Client: What is the target, and where does the binder sit?

Consultant: It is ribosome maturation factor RimM from Gammaproteobacteria. A 67-residue minibinder lays two helices across a site of strands and loops. Every structure and binding outcome here is a computed prediction, not a measurement.

Client: The target sequence is: MNKDQQPVVLGKIGASHGVNGWMKITTYTDSVTGIFDYSPWLLNERGQWREVKVLRWRQQGKGVIASLESVDSREQAQILTNCEIGVLQESMQNLPEGDFYWRDLIGCEVTNTNGYNMGKVDQILETGSNDVLMVKANVKDAFGKRERMIPLVMEQFIKNVDLLEKQILVDWDPDF

The starting binder is: QSMLERMYDMLFGMLYEVLHMMRMVLDMRERGSGVDPREIEETLEMLKRMVNMIIDAQNMVRRLMAQ

Backbone model:
Amino acid sequence: MNKDQQPVVLGKIGASHGVNGWMKITTYTDSVTGIFDYSPWLLNERGQWREVKVLRWRQQGKGVIASLESVDSREQAQILTNCEIGVLQESMQNLPEGDFYWRDLIGCEVTNTNGYNMGKVDQILETGSNDVLMVKANVKDAFGKRERMIPLVMEQFIKNVDLLEKQILVDWDPDF
Amino acid sequence: QSMLERMYDMLFGMLYEVLHMMRMVLDMRERGSGVDPREIEETLEMLKRMVNMIIDAQNMVRRLMAQ
């Protein structure tokens, strides 16, 4: 993998699940199962990306678990905990326009269409269909807010996302 | 203000209230409030569905306003 073909991170390996090598998957895709639409997965092990094959996956409660080829024990699964899961950028060409990765949105400054600085994205709440930006307000916020919860709905509430400048433009009332 | 604009504003007000309730439930979950964790998760799931329904309704009103 050369520098110009850096994988796009869509999730990470979570805790081991059971004793047969299954693992919880933290996903950054819009749907909790969307990461499984991409192939191949690449795992970042100590800075080196390697291809892996998903053998099985299933939704369990609100999360997902998966098994990978050649990962058959709890011990093998535990080695992979917190490894990032990526895909090649060309695999992304079939995604709907405007999809964003959760990790890339954290830290973006949020400004409304009237020019008011709403704060900075601290967290993203997953709701299944429309995730919510948890925007931590500035200390001396003019509207007295500590936090704003802004649904991540392109065009309606989210007017522009600039990941290079870490800026998000929203149509949202700062008093909410 | 037209009737459609009033409907949109009302739906936005409803959205704000549901988001506020979600924040409260999330705070209860994080603090280990003593409330049954199953009831907390069921309430949060219901609120998430309400957010999505309100947003869907807002989109319908916006399409009508564009006619």
């Amino acid at each position: 993998m050369n520098k110009d073909q850096q994988p796009v991170v869509l999730g990470k390996i979570g805790a081991s699940h059971g004793v047969n090598g299954w693992m919880k998957i933290t996903t950054y895709t819009d749907s909790v199962t969307g990461i499984f639409d991409y192939s191949p997965w690449l795992l970042n092990e100590r800075g080196q990306w390697r291809e892996v094959k998903v053998l099985r996956w299933r939704q369990q409660g609100k999360g997902v678990i998966a098994s990978l080829e050649s990962v058959d024990s709890r011990e093998q699964a535990q080695i992979l905990t917190n490894c990032e899961i990526g895909v090649l950028q060309e695999s992304m060409q079939n995604l709907p326009e405007g999809d964003f990765y959760w990790r890339d949105l954290i830290g973006c400054e949020v400004t409304n269409t009237n020019g008011y600085n709403m704060g900075k994205v601290d967290q993203i709440l997953e709701t299944g269909s429309n995730d919510v930006l948890m925007v931590k307000a500035n200390v001396k916020d003019a509207f007295g807010k500590r936090e704003r919860m802004i649904p991540l709905v392109m065009e309606q509430f989210i007017k522009n996302v600039d990941l290079l400048e870490k800026q998000i433009l929203v149509d949202w009332d700062p008093d909410f | 203000q037209s009737m459609l604009e009033r409907m949109y504003d009302m739906l936005f007000g409803m959205l704000y209230e549901v988001l506020h309730m979600m924040r409260m439930v999330l705070d209860m979950r994080e603090r280990g409030s003593g409330v049954d964790p199953r009831e907390i998760e069921e309430t949060l799931e219901m609120l998430k569905r309400m957010v999505n329904m309100i947003i869907d309704a807002q989109n319908m009103v916006r399409r009508l306003m564009a006619q």

Consultant: As we go, residues numbered above 100 are the target's, and the rest are the binder's.

Client: L19, on helix 1, rests against the target's V132, M149, P151 and W172. Would L19E count as affinity-maturing?

Consultant: No, predicted affinity erodes badly, and the variant has no reliable pose. Burying a charge in that hydrophobic patch is probably too costly.

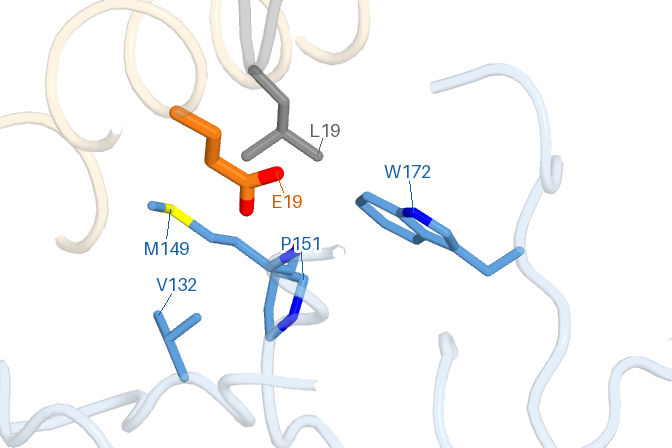
L19E, with the old side chain gray, the new one orange, and target V132, M149, P151 and W172 blue. The close-ups each come from a single predicted structure, whose polar contacts are dashed; a bond that most other predictions lack is treated as absent in the text.

Client: Y16, on helix 1, hydrogen-bonds to K145 and leans on F176. Is Y16L an upgrade over the start?

Consultant: Yes, a predicted upgrade, and it becomes the best design so far. Leucine gives up the bond but touches both W172 and F176, perhaps fitting better. Elsewhere, binder Y8 gains a hydrogen bond to Q156 and N52 bonds to T127, while some packing is lost.

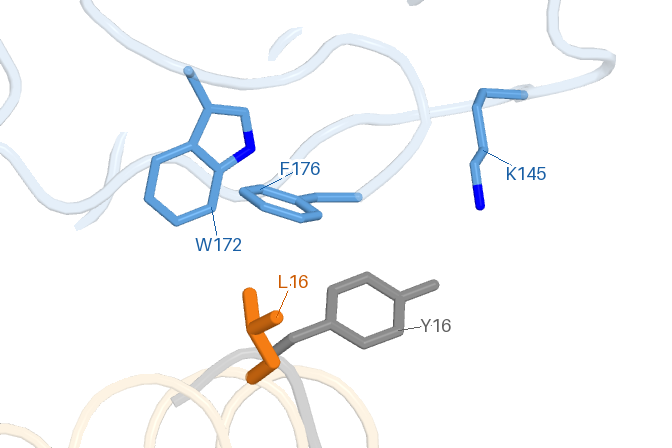
Y16L with target K145, W172 and F176.

Client: N52, on helix 2, touches S129 and hydrogen-bonds to the backbones and side chains of T127 and N130. Does N52I do anything to binding?

Consultant: Yes, it greatly weakens predicted binding. Isoleucine lies against T127 and S129, but its side chain cannot form the hydrogen bonds this loop seems to need.

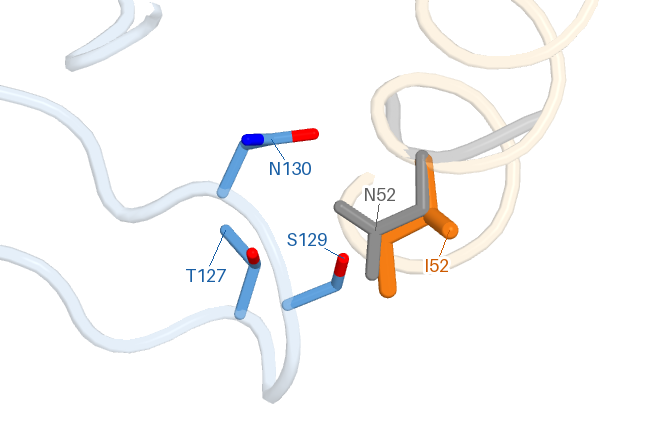
N52I with target T127, S129 and N130.

Client: At that same loop contact, does N52Q bind less well than the best design so far?

Consultant: Yes, far less well in the predictions. Only the S129 contact survives. The extra methylene probably carries the amide past its partners.

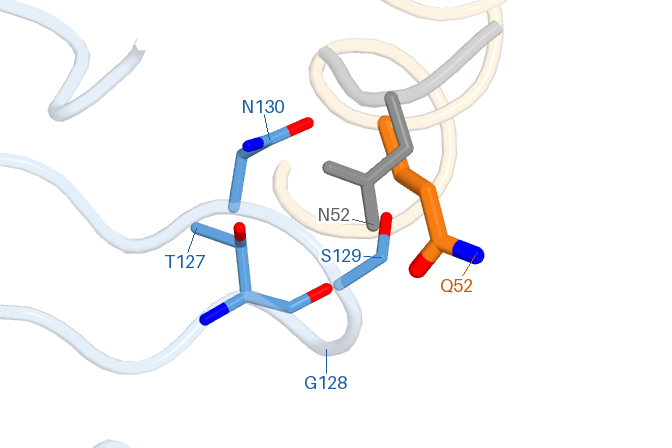
N52Q with target T127, G128, S129 and N130.

Client: L16 touches W172 and F176, and N52 bonds to the loop. Would L16Y+N52E mature affinity?

Consultant: No, computed affinity falls steeply. Y16 keeps only F176, and E52 merely grazes the loop. Glutamate's side chain lacks a hydrogen-bond donor, which may matter, but either swap could contribute.

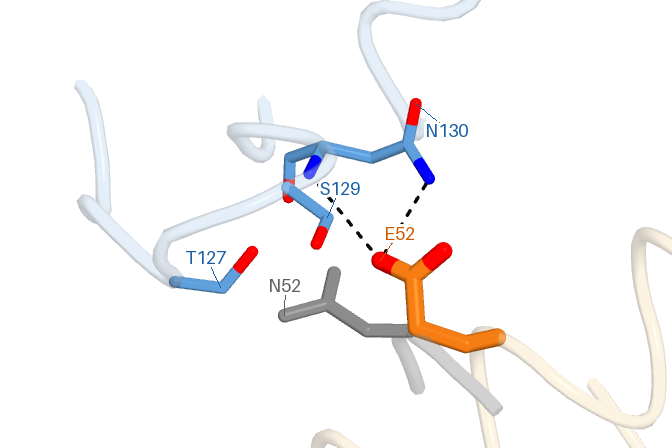
N52E with target T127, S129 and N130.

Client: F12, on helix 1, meets F157, W172 and F176, while N59, on helix 2, just brushes Q156. Is F12M+N59Q an upgrade?

Consultant: Yes, it is predicted to be, and both swaps carry forward. M12 keeps the same aromatic partners, Q59 skims V153 and Q156, and binder I55 regains P151. Flexible methionine may settle better among the rings, though the credit cannot be divided.

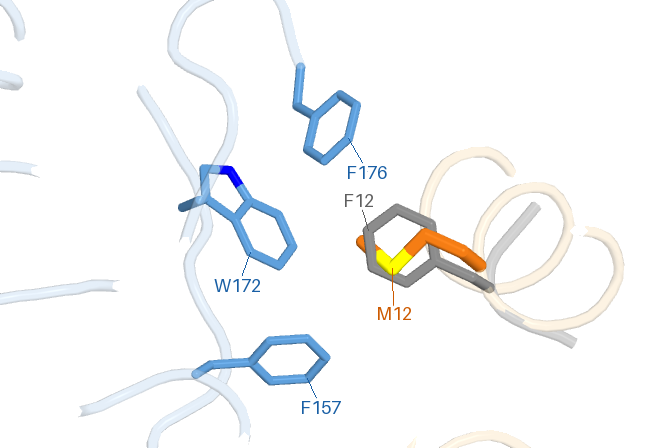
F12M with target F157, W172 and F176.

Client: M22, on helix 1, sits against L125. Does M22Y affect binding at all?

Consultant: Yes, modelled binding is much weaker. Tyrosine still reaches L125, but binder L19 loses P151 and W172, and K48 loses L125. The bulky ring may pry its neighbours off the target.

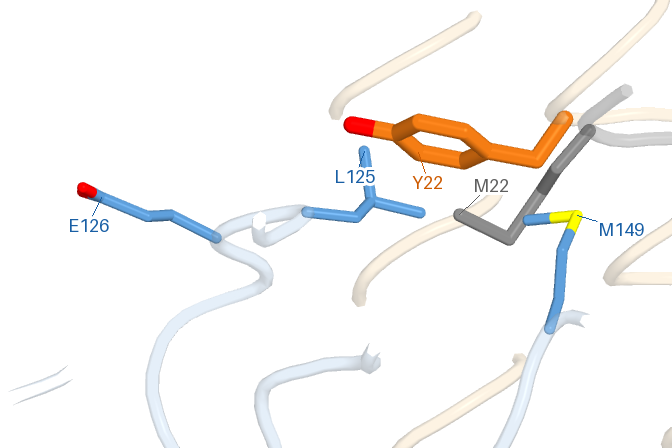
M22Y with target L125, E126 and M149.

Client: M22 touches L125, and I55, on helix 2, nestles against N130, P151 and V153. Does M22Q+I55V bind less well?

Consultant: Yes, it is expected to bind far less well. Q22 shifts to T127, and V55 holds only V153. Both swaps shed hydrophobic surface, so either could be responsible.

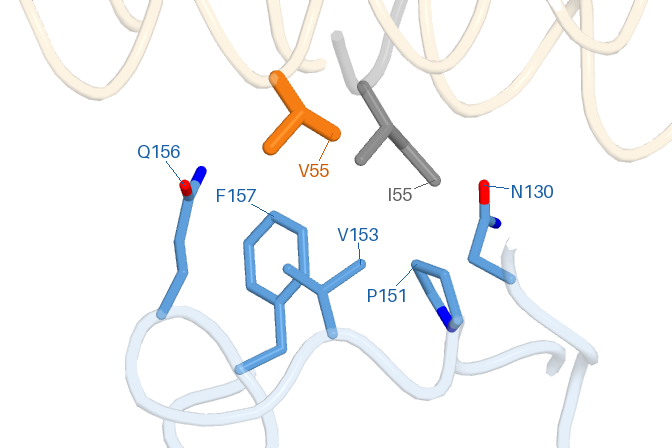
I55V with target N130, P151 and V153.

Client: R62, on helix 2, lies against Q156, near the similarly charged K159. Would R62Q be affinity-maturing?

Consultant: No, predicted affinity stays flat, so R62 remains. Glutamine hardly reaches Q156, and the lost packing may cancel any relief from repulsion.

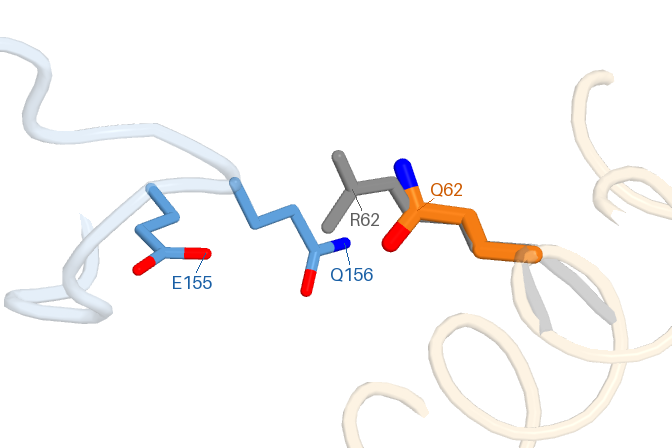
R62Q with target E155 and Q156.

Client: G13, on helix 1, has no lasting target contact, and L16 touches W172 and F176. Is G13E+L16Y an upgrade?

Consultant: No, it is a sideways move in the predictions, and neither swap is kept. E13 finds no steady partner, and Y16 covers both rings. Binder L15 gains W172 as M12 loses F176, possibly an even trade.

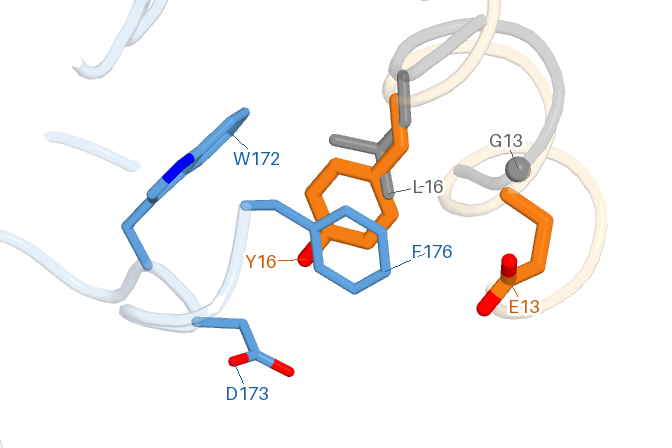
G13E+L16Y with target W172, D173 and F176.

Client: I55 fits against N130, P151 and V153. Does I55W change binding?

Consultant: Yes, it severely weakens predicted binding, leaving no trustworthy placement for the binder. Tryptophan is probably too large for the space.

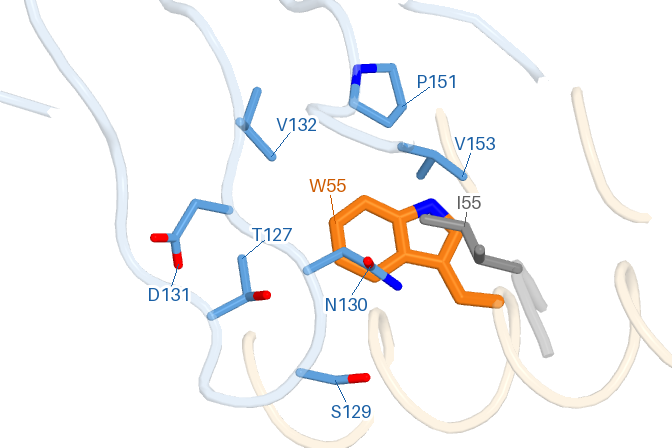
I55W with target N130, V132, P151 and V153.

Client: L15, on helix 1, contacts F157. Does the L15V variant bind less well?

Consultant: No, about as well by prediction, and L15 stays. Valine loses F157 and only brushes P151, suggesting this position contributes little.

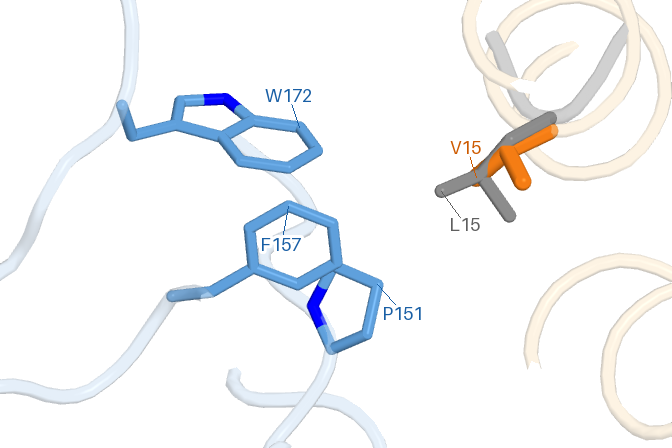
L15V with target P151, F157 and W172.

Client: L19 spans V132, M149, P151 and W172. Would L19V mature affinity?

Consultant: No, expected affinity drops sharply. Valine reaches only M149. Taken with L19E, this suggests the patch needs length as well as hydrophobicity.

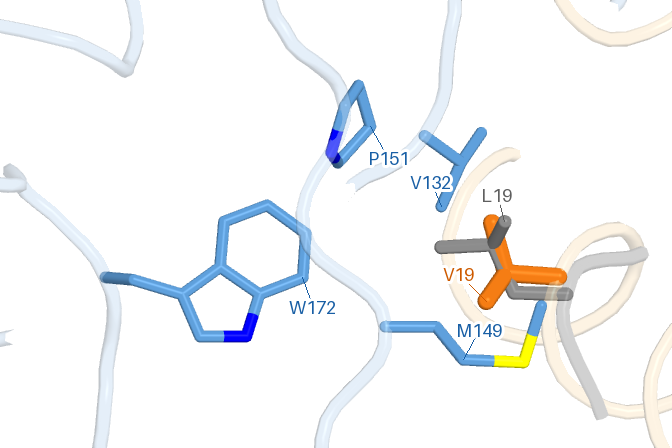
L19V with target V132, M149, P151 and W172.

Client: L16 meets W172 and F176, and I55 meets N130, P151 and V153. Is L16Y+I55M an upgrade?

Consultant: No, it is a large predicted downgrade. Y16 keeps both partners, M55 trades V153 for F157, and binder Y8 loses its bond to Q156. Unbranched methionine may fit poorly, but this pair alone cannot show that.

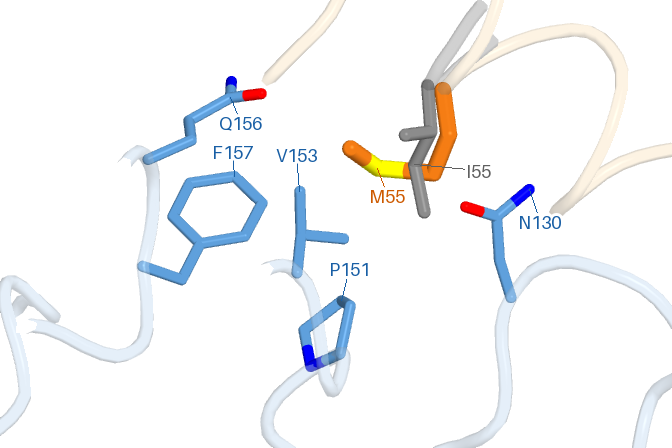
I55M with target N130, P151, V153 and F157.

Client: Does L16Y alone, beside W172 and F176, do anything to binding?

Consultant: Not really, it is computed as neutral, and L16 stays. Tyrosine again touches both rings, and the result points to I55M as the previous variant's problem. Leucine's earlier advantage may depend on its surroundings, since it appears with F12 and N59 in place.

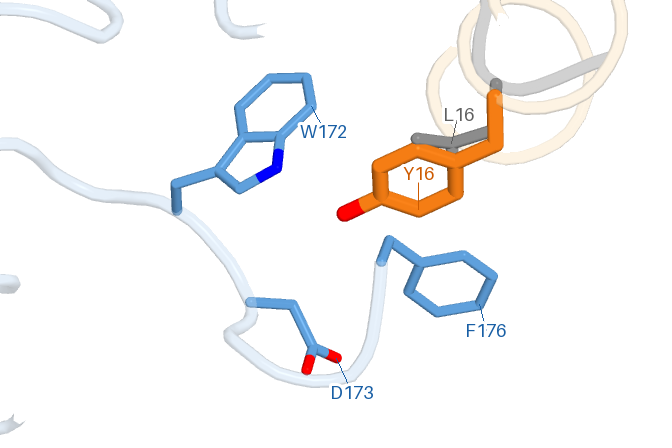
L16Y with target W172, D173 and F176.

Client: M22 touches just L125. Does M22I bind less well than the best design so far?

Consultant: No, it is predicted to bind better, and it carries forward. Isoleucine keeps L125 and adds M149. Its compact, branched shape seems to bridge these strand residues without crowding.

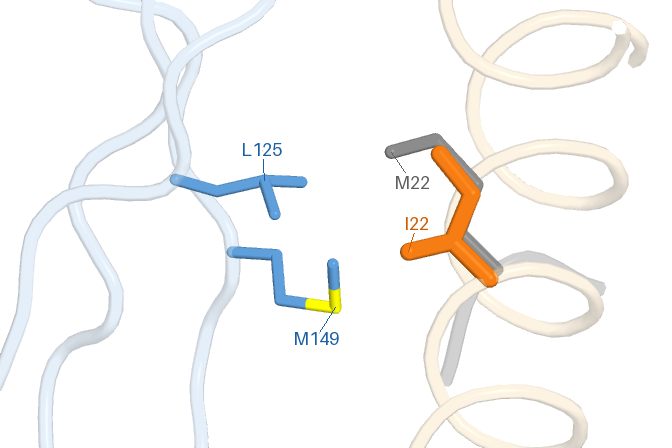
M22I with target L125 and M149.

Client: I55 still rests on N130, P151 and V153. Would I55S be affinity-maturing?

Consultant: No, modelled affinity erodes heavily. Serine makes only glancing contact with those residues and Q156, and binder N52 loses its bond to the N130 side chain. A small polar group probably leaves the space underfilled.

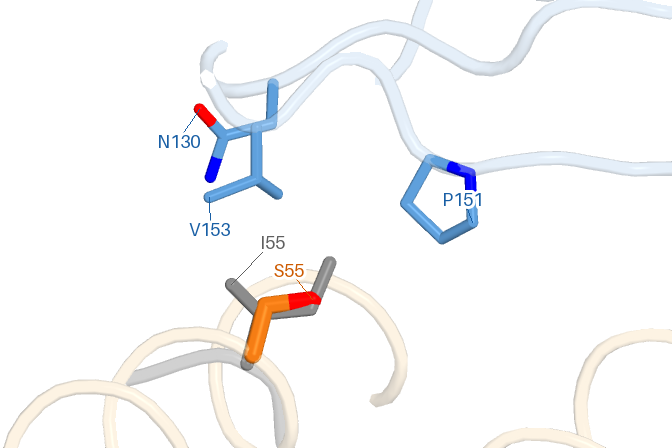
I55S with target N130, P151 and V153.

Client: K48, on helix 2, runs along L125, E126 and T127 and hydrogen-bonds to the E126 backbone. Is K48D an upgrade?

Consultant: No, the predictions show a steep downgrade. Aspartate bonds to T127 and S129, but binder L19 loses V132, I22 loses L125, and N52 loses the T127 backbone. The short acid may draw the loop into a poorer arrangement, and its charge may suit E126 badly.

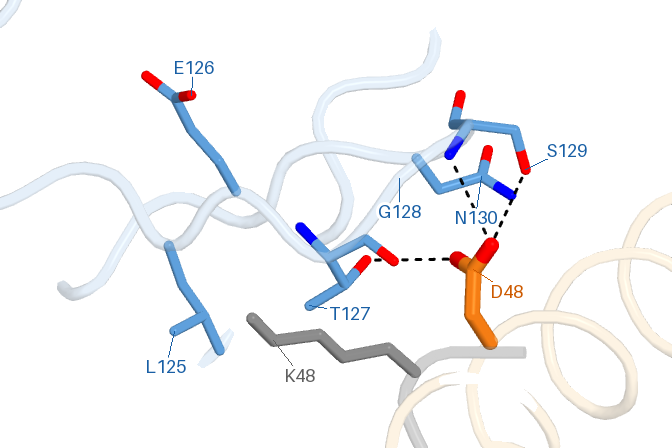
K48D with target L125, E126, T127 and S129.

Client: Which design comes out best overall?

Consultant: The one carrying F12M+Y16L+M22I+N59Q. It is predicted to bind far better than the start, with a confidently modelled interface.

Its sequence is: QSMLERMYDMLMGMLLEVLHMIRMVLDMRERGSGVDPREIEETLEMLKRMVNMIIDAQQMVRRLMAQ

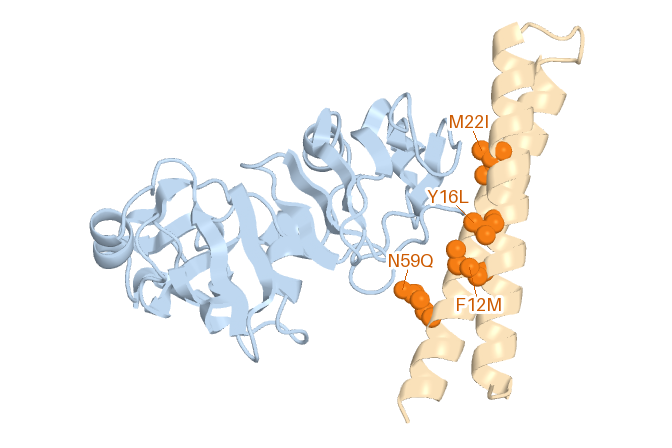
The final complex, with the target pale blue, the binder pale orange, and side chains that differ from the start as orange spheres.

Client: So what does this target want from a binder?

Consultant: On helix 1, the predictions favor well-fitted hydrophobic side chains: leucine at 19 against V132, M149 and W172, and isoleucine at 22 across L125 and M149. M12 and L16 cover the aromatic patch around W172 and F176, though M12's benefit is seen only together with Q59, and tyrosine then serves equally at 16.

On helix 2, they favor lysine at 48 along the loop's edge, asparagine at 52 to bond with T127 and N130, and isoleucine at 55 against P151 and V153. Binder R23 forms a salt bridge with E147, and Y8 and Q58 bond to Q156, but no swap tests them. Positions 13, 15 and 62 appear to tolerate the changes tried.

The predictions argue against an acid or a shorter chain at 19, large rings at 22 or 55, serine or probably methionine at 55, aspartate at 48, and replacing N52, even with glutamine.